Researcher: The target is a nuclear transport factor 2 family protein from Pseudomonadota: MSKSFPEITQAIQIYFDGLYEGNIEKLASIFHEDCHLFSISDNFLNWPRDKWLEIVSYRDSPAKLGLERHDKIIFIDLADSNTAVAKVQLAIPPRYFTDYLSLIRVNNNWQIISKTFRTEVHC

The starting nanobody, numbered sequentially, is: EVQLVESGGGLVQTGDSLRLSCAASGSLSGALSMAWFRQAPGKQRELVARVYRGGYTDYADFAKVRFTISRDTAKQTVYLQMSSLRPEDTAVYYCAVRILSKRYWGQGTQVTVSS

In silico complex, binder last:
């Protein structure tokens, strides 16, 4: 159990870095192939991981645009050695996100299986 | 290395149907999607339809009713079934696949719809 928190923290850091860099190899390494992303902030959004990765690959990354990042982990909660949730915050200014991530451990690797998120625009 | 070969294009009449095929050679390991794009003379290339791993699909608005994308994973082939063709569908149709950071294109197949 003590190894789960560092491992989940590392997985989330890969997510933060992958998104900031626009690095879809990093994102694919930590998002389960069957992961879906959900939001209702603008309209109902239900994207399979690979659609989201395609979108990320087409845009200029936050790093290329020189945007400030404000990544943080709010909490991690373990149900058992293979099942966890996390709440995180990150920014691609002027957009700020709060994510609820569901994580599972598959073949000794923690992977995000669901991302439900909320978007705020700060001007 | 992945190579994409389109087939099935040609000259047809308004109202006809066509089925385009795109066969991939090489490994599609890591592929995010396979897609059809089209480019009419003097226009920008535009998405027609895309199919993701797991079978999810996206369609351009003009294609939602008349076109269907599908694939045969075992044959590494993607299809575009086009129905009720119109002169404005005249374009070169391109197959594309994205494998993580790389995207591959076929050379295209011409579809011409006469009135």

Modeller: All structures here, and all verdicts on whether binding rises, falls or holds, are computed rather than measured.

Researcher: Does L100G, in the binder's CDR3, leave binding unchanged?

Modeller: No, predicted binding goes down. Leu100 rests against the target's Glu25, whereas glycine only grazes target Ile24. Binder Leu32 picks up contact with target Glu54, but Ser101 loses a hydrogen bond to Glu25 and Arg98 its salt bridge to Glu54. Glycine probably both removes packing and loosens the loop. The starting design remains the current lead.

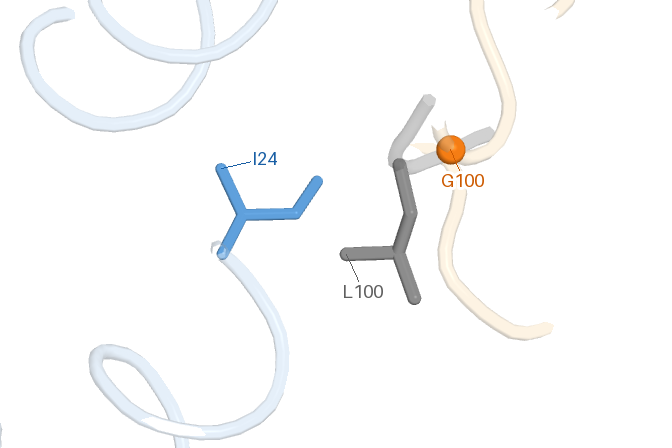
L100G near target Ile24, with the old binder laid onto the new pose; the old side chain is gray, the new orange and the target's residues blue. Each close-up shows one of several predicted models, with close polar atoms joined by dashes; the text follows the consensus of the predictions, so the two can differ.

Researcher: Is my colleague right that L32N/S33L, in CDR1, binds more poorly than the current lead?

Modeller: No, predicted binding is comparable. Asn32 gives up leucine's contact with target Leu53 but hydrogen-bonds to target Asp50. Leu33 trades serine's hydrogen bond to target Glu54 for packing, and binder Arg103 gains a salt bridge there. These exchanges may cancel out, and the pair is not kept.

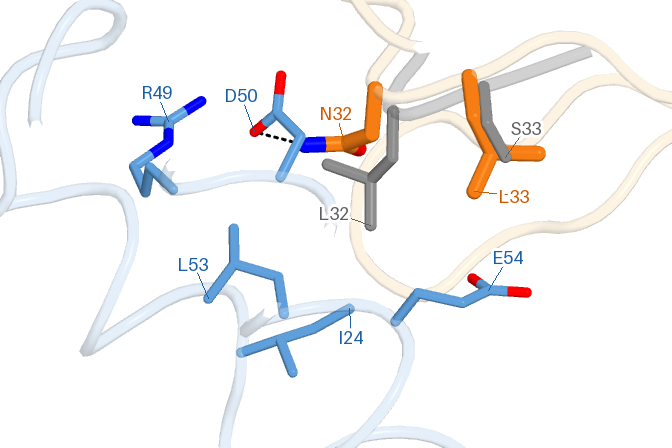
L32N/S33L with target Asp50, Leu53 and Glu54.

Researcher: Does R98N, in CDR3, leave binding intact?

Modeller: Yes, it is essentially untouched in the model. Arg98 forms a salt bridge with target Glu54 and a hydrogen bond with Ser57. Asparagine instead packs against and hydrogen-bonds to target Glu54 and Tyr58, so a positive charge seems dispensable here. The current lead stays.

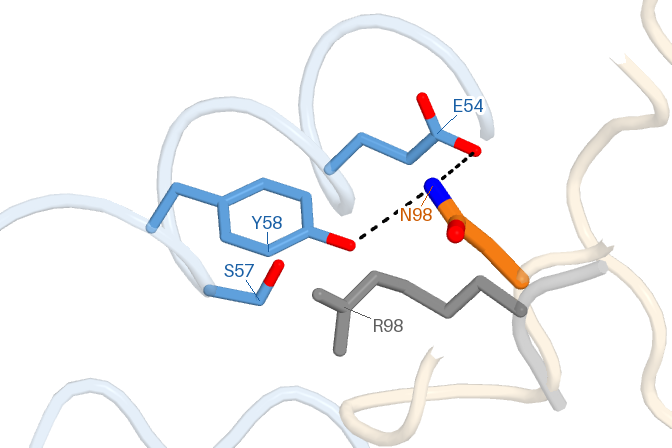
R98N with target Glu54, Ser57 and Tyr58.

Researcher: Is binding enhanced by R53I/R98H, spanning CDR2 and CDR3?

Modeller: No, it is predicted to be greatly diminished. Arg53 forms salt bridges with target Glu33 and Asp50 and hydrogen-bonds to the Glu33 backbone, none of which an isoleucine side chain can do. His98 still reaches target Glu54 and Ser57, without the salt bridge. I suspect position 53, but this step cannot separate the two mutations, and both are dropped.

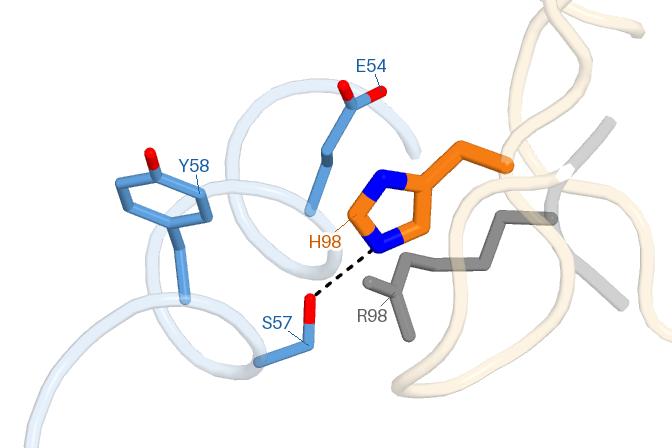
R98H with target Glu54, Ser57 and Tyr58.

Researcher: Does Y56S, in CDR2, leave binding unchanged?

Modeller: No, computed binding falls. Tyr56 lies against target Pro48, a favorable pairing of rings, and serine scarcely reaches it. The lost nonpolar surface is the likely cost, so tyrosine stays.

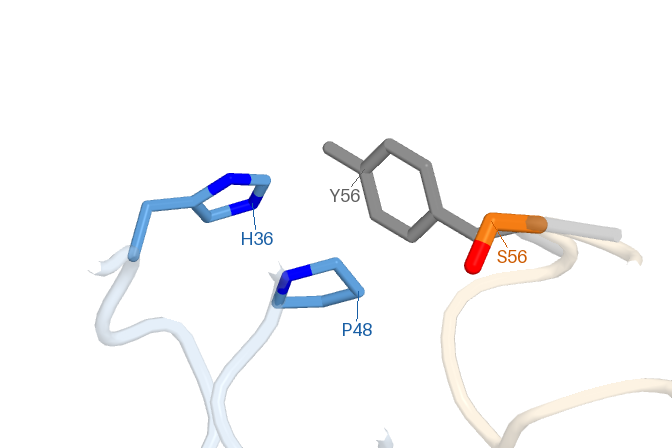
Y56S with target His36 and Pro48.

Researcher: Does A31L, in CDR1, bind more poorly than the current lead, as my colleague thinks?

Modeller: No, it is predicted to bind more strongly, and it becomes the current lead. Alanine and leucine both only brush target Asp50, so direct contact does not explain the gain. Binder Leu100 now packs against target Ile24, which may reflect a shift in how the loops sit.

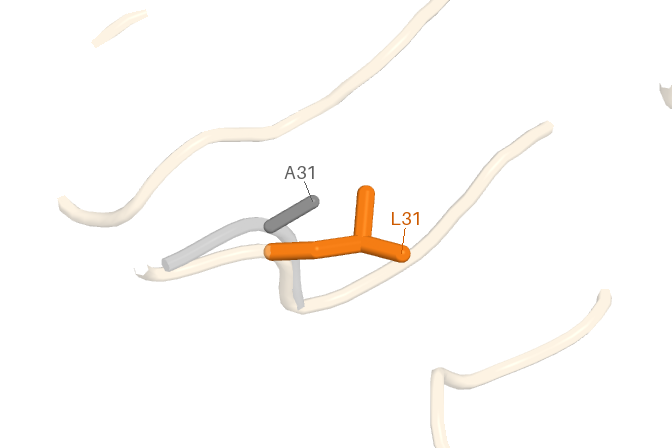
A31L, with no target residue close enough to be drawn.

Researcher: Does Y56P leave binding intact?

Modeller: No, it impairs modelled binding and is set aside. In the current lead, Tyr56 touches target Pro48 and Lys51. Proline keeps only Pro48, and binder Arg50 stops packing against target Glu54. Proline's rigid backbone may disturb CDR2.

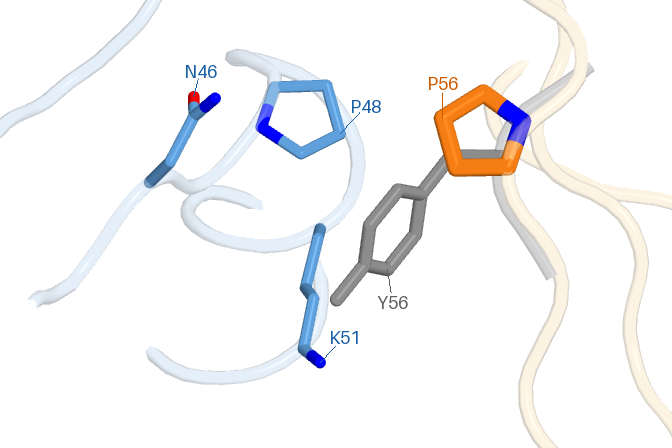
Y56P with target Asn46, Pro48 and Lys51.

Researcher: Is binding enhanced by R53K?

Modeller: No, the prediction is weaker binding, so arginine stays. Lysine keeps the salt bridge to target Glu33 but loses the backbone hydrogen bond, the packing and the bridge to Asp50. Binder Arg98 also loses its bridge to target Glu54. Both side chains sit near the like charge of target Arg49. Charge alone seems insufficient, since arginine's broad guanidinium group can serve several partners at once.

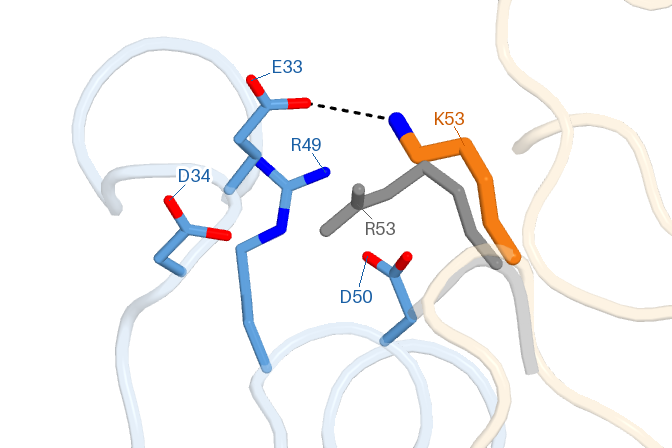
R53K with target Glu33, Asp34, Arg49 and Asp50.

Researcher: Does R98K leave binding unchanged?

Modeller: No, predicted binding goes up, making this the current lead. Lysine forgoes arginine's salt bridge to target Glu54 and packs against both Glu54 and Tyr58. Binder Leu32 and Tyr52 also gain contact with Glu54. The slimmer side chain may let its neighbors settle closer.

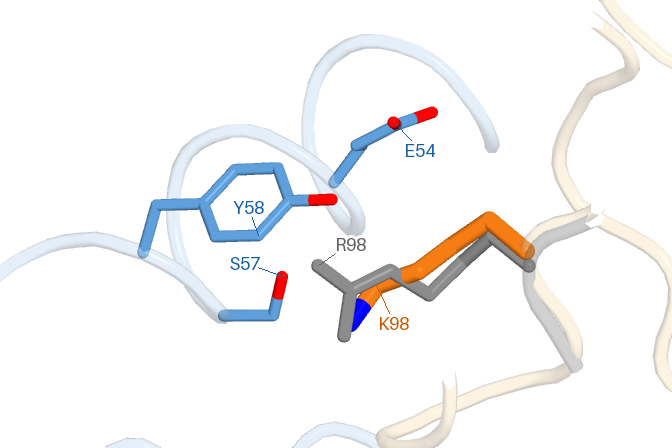
R98K with target Glu54, Ser57 and Tyr58.

Researcher: My colleague expects Y56L to bind more poorly than the current lead. Is that so?

Modeller: No, computed binding is comparable, and tyrosine is retained. Leucine loses target Lys51 but still covers Pro48. Alongside serine and proline, this suggests the position needs a sizeable hydrophobic side chain, not necessarily an aromatic one.

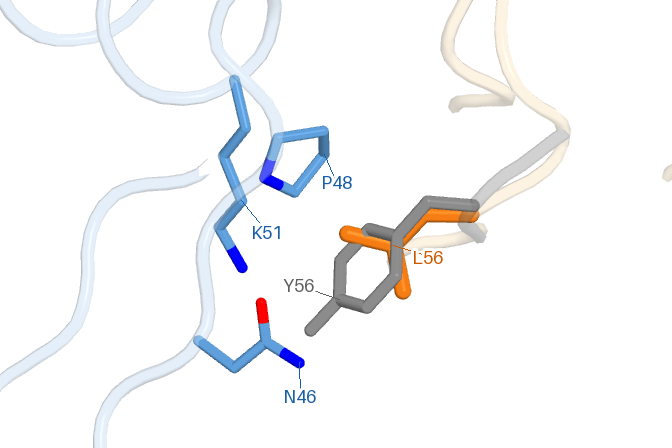
Y56L with target Asn46, Pro48 and Lys51.

Researcher: Does R53Y/D58Q, both in CDR2, leave binding intact?

Modeller: No, predicted binding is severely impaired, and the pair is discarded. The mutations remove Arg53's salt bridges to target Glu33 and Asp50, and Asp58's to target Lys51. That loss is a plausible cause, but the variant cannot be placed reliably, so its contacts and each mutation's share are unknown.

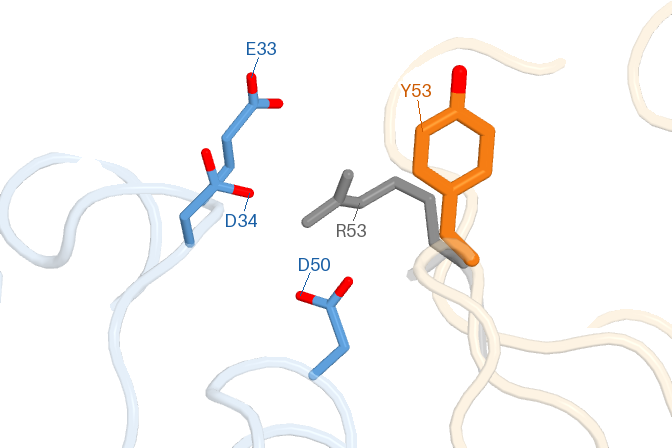
R53Y laid onto the earlier design's pose, with target Glu33, Asp34 and Asp50.

Researcher: Is binding enhanced by R103T, in CDR3?

Modeller: No, it is essentially unaltered in the prediction. Arg103 packs against and hydrogen-bonds to target Tyr58, while threonine hardly meets it. That contact apparently contributes little. The current lead stands.

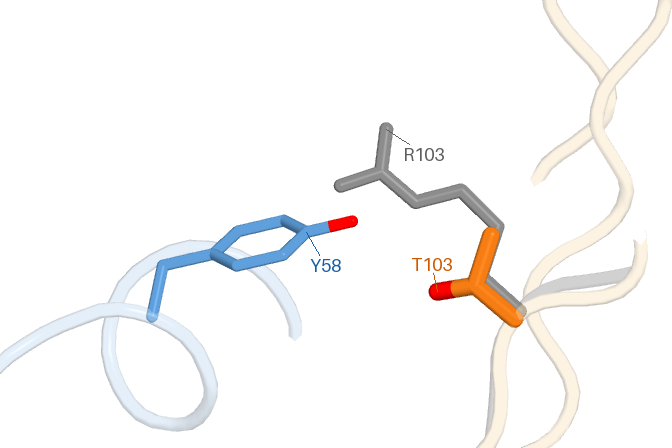
R103T with target Tyr58.

Researcher: Does Y52D/S101K, in CDR2 and CDR3, leave binding unchanged?

Modeller: No, predicted binding drops sharply, with no trustworthy pose, so neither is kept. Tyr52 lies against target Asp50, Lys51 and Glu54, and Ser101 hydrogen-bonds to target Glu25. Aspartate would replace a broad ring with a negative charge beside two acids, and lysine may be too long for serine's place. Either could be responsible.

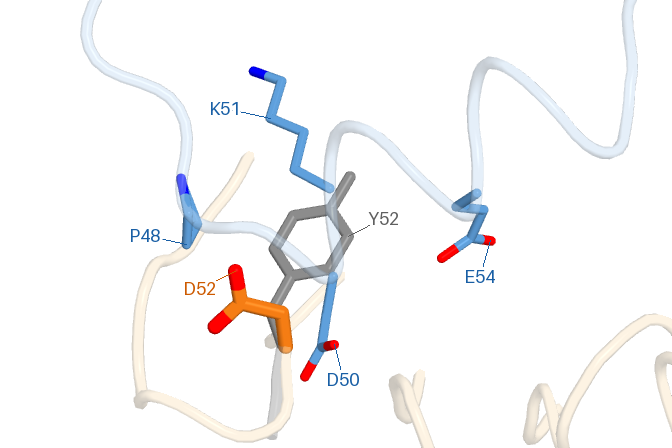
Y52D laid onto the earlier design's pose, with target Pro48, Asp50, Lys51 and Glu54.

Researcher: Is it true, as my colleague thinks, that L31S binds more poorly than the current lead?

Modeller: Yes, it is predicted to bind far more poorly, so leucine stays. Both residues only skim target Asp50, and binder Tyr52 loses contact with target Glu54, which hardly explains so large a drop. Since leucine also outdoes alanine, hydrophobic bulk here may support the binder's own loop shape.

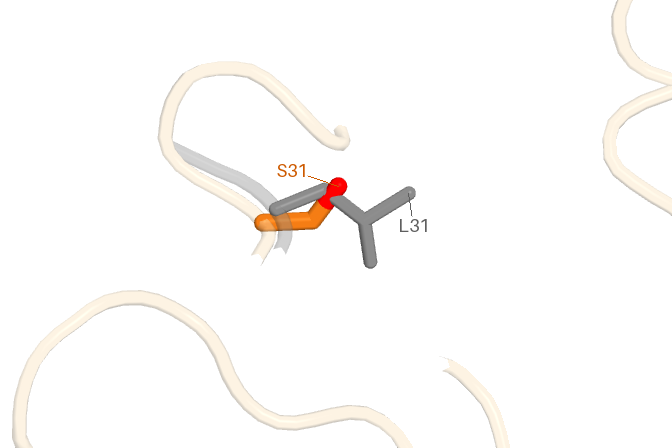
L31S, with no target residue near enough to be drawn.

Researcher: Does T57I/R103K, in CDR2 and CDR3, leave binding intact?

Modeller: Yes, and it improves predicted binding, so both enter the current lead. Neither residue at 57 makes lasting contact with the target. Lys103 keeps the hydrogen bond to target Tyr58 but loses arginine's packing. The contacts do not explain the gain, and neither mutation can take the credit alone.

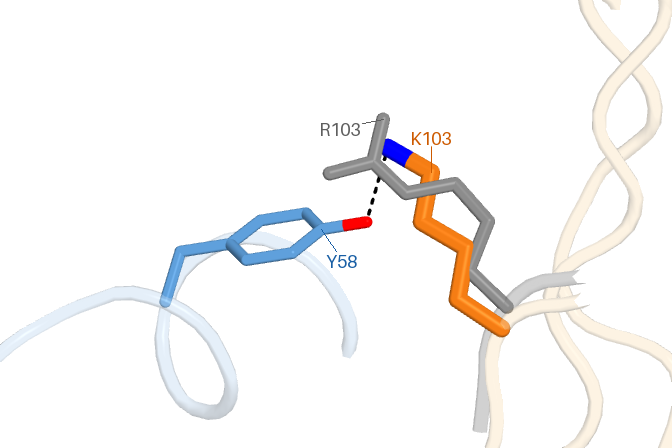
R103K with target Tyr58.

Researcher: Is binding enhanced by K103S?

Modeller: No, modelled binding is essentially unaltered, and lysine remains. Serine loses the hydrogen bond to target Tyr58 and barely reaches the ring. As with threonine, giving up this contact seems to cost little.

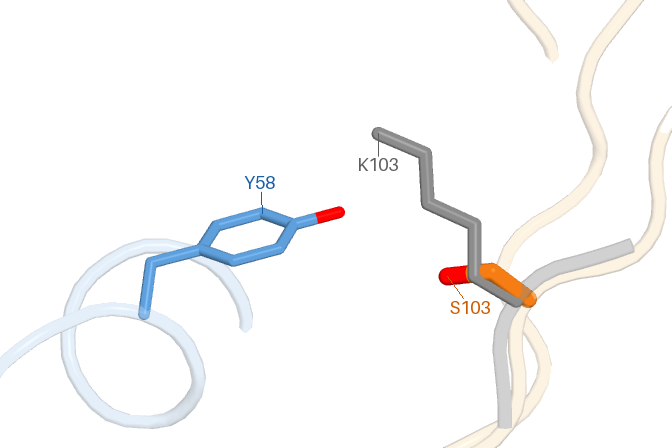
K103S with target Tyr58.

Researcher: Does R50H, in CDR2, leave binding unchanged?

Modeller: No, computed binding goes down. Arg50 packs against target Glu54 and forms a salt bridge with it. Histidine, shorter and mostly neutral, offers only a hydrogen bond, probably a poorer match for the carboxylate. Arginine stays.

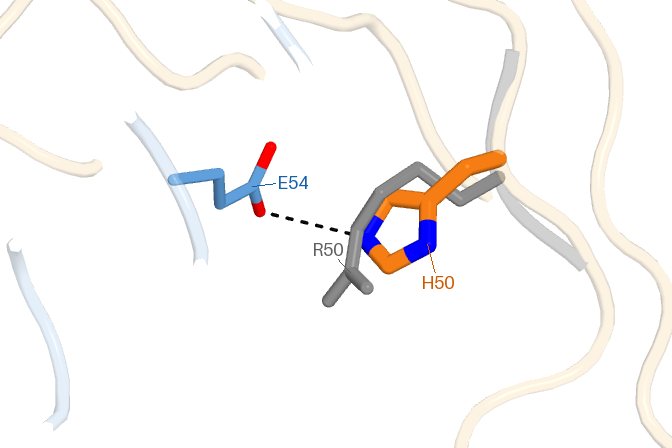
R50H with target Glu54.

Researcher: Which design is best overall?

Modeller: The one carrying A31L/T57I/R98K/R103K, which has a confidently modelled interface and is predicted to bind far better than the start: EVQLVESGGGLVQTGDSLRLSCAASGSLSGLLSMAWFRQAPGKQRELVARVYRGGYIDYADFAKVRFTISRDTAKQTVYLQMSSLRPEDTAVYYCAVKILSKKYWGQGTQVTVSS

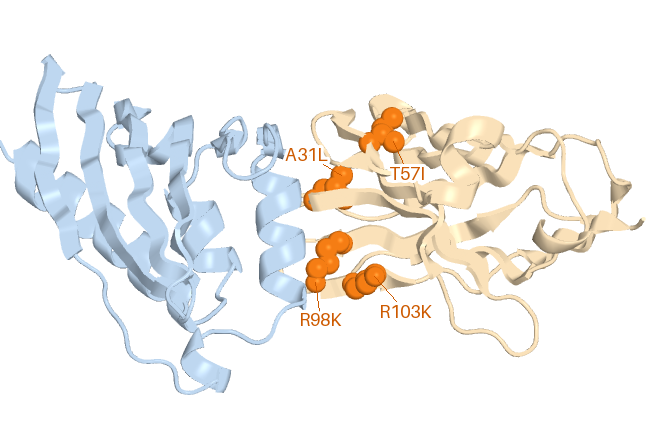
The final complex, with the target pale blue, the binder pale orange and the side chains that differ from the start as orange spheres.

Researcher: What does this target want from a binder?

Modeller: The predictions favor positive charge well placed against its acidic residues: binder Arg53 spanning target Glu33 and Asp50, and Arg50 pairing with Glu54. They favor a sizeable hydrophobic residue at binder 56 over target Pro48, leucine at 100 against target Glu25, and lysine at 98 against target Glu54 and Tyr58. Leucine is preferred at binder 31 despite its minimal contact, while 103 tolerates small polar residues.

Binder Tyr52, Asp58 and Ser101 also contact the target and are prudent to keep, though they change only in paired mutations. The predictions argue against replacing Arg53, even with lysine, and against histidine at 50, serine at 31, serine or proline at 56, and glycine at 100.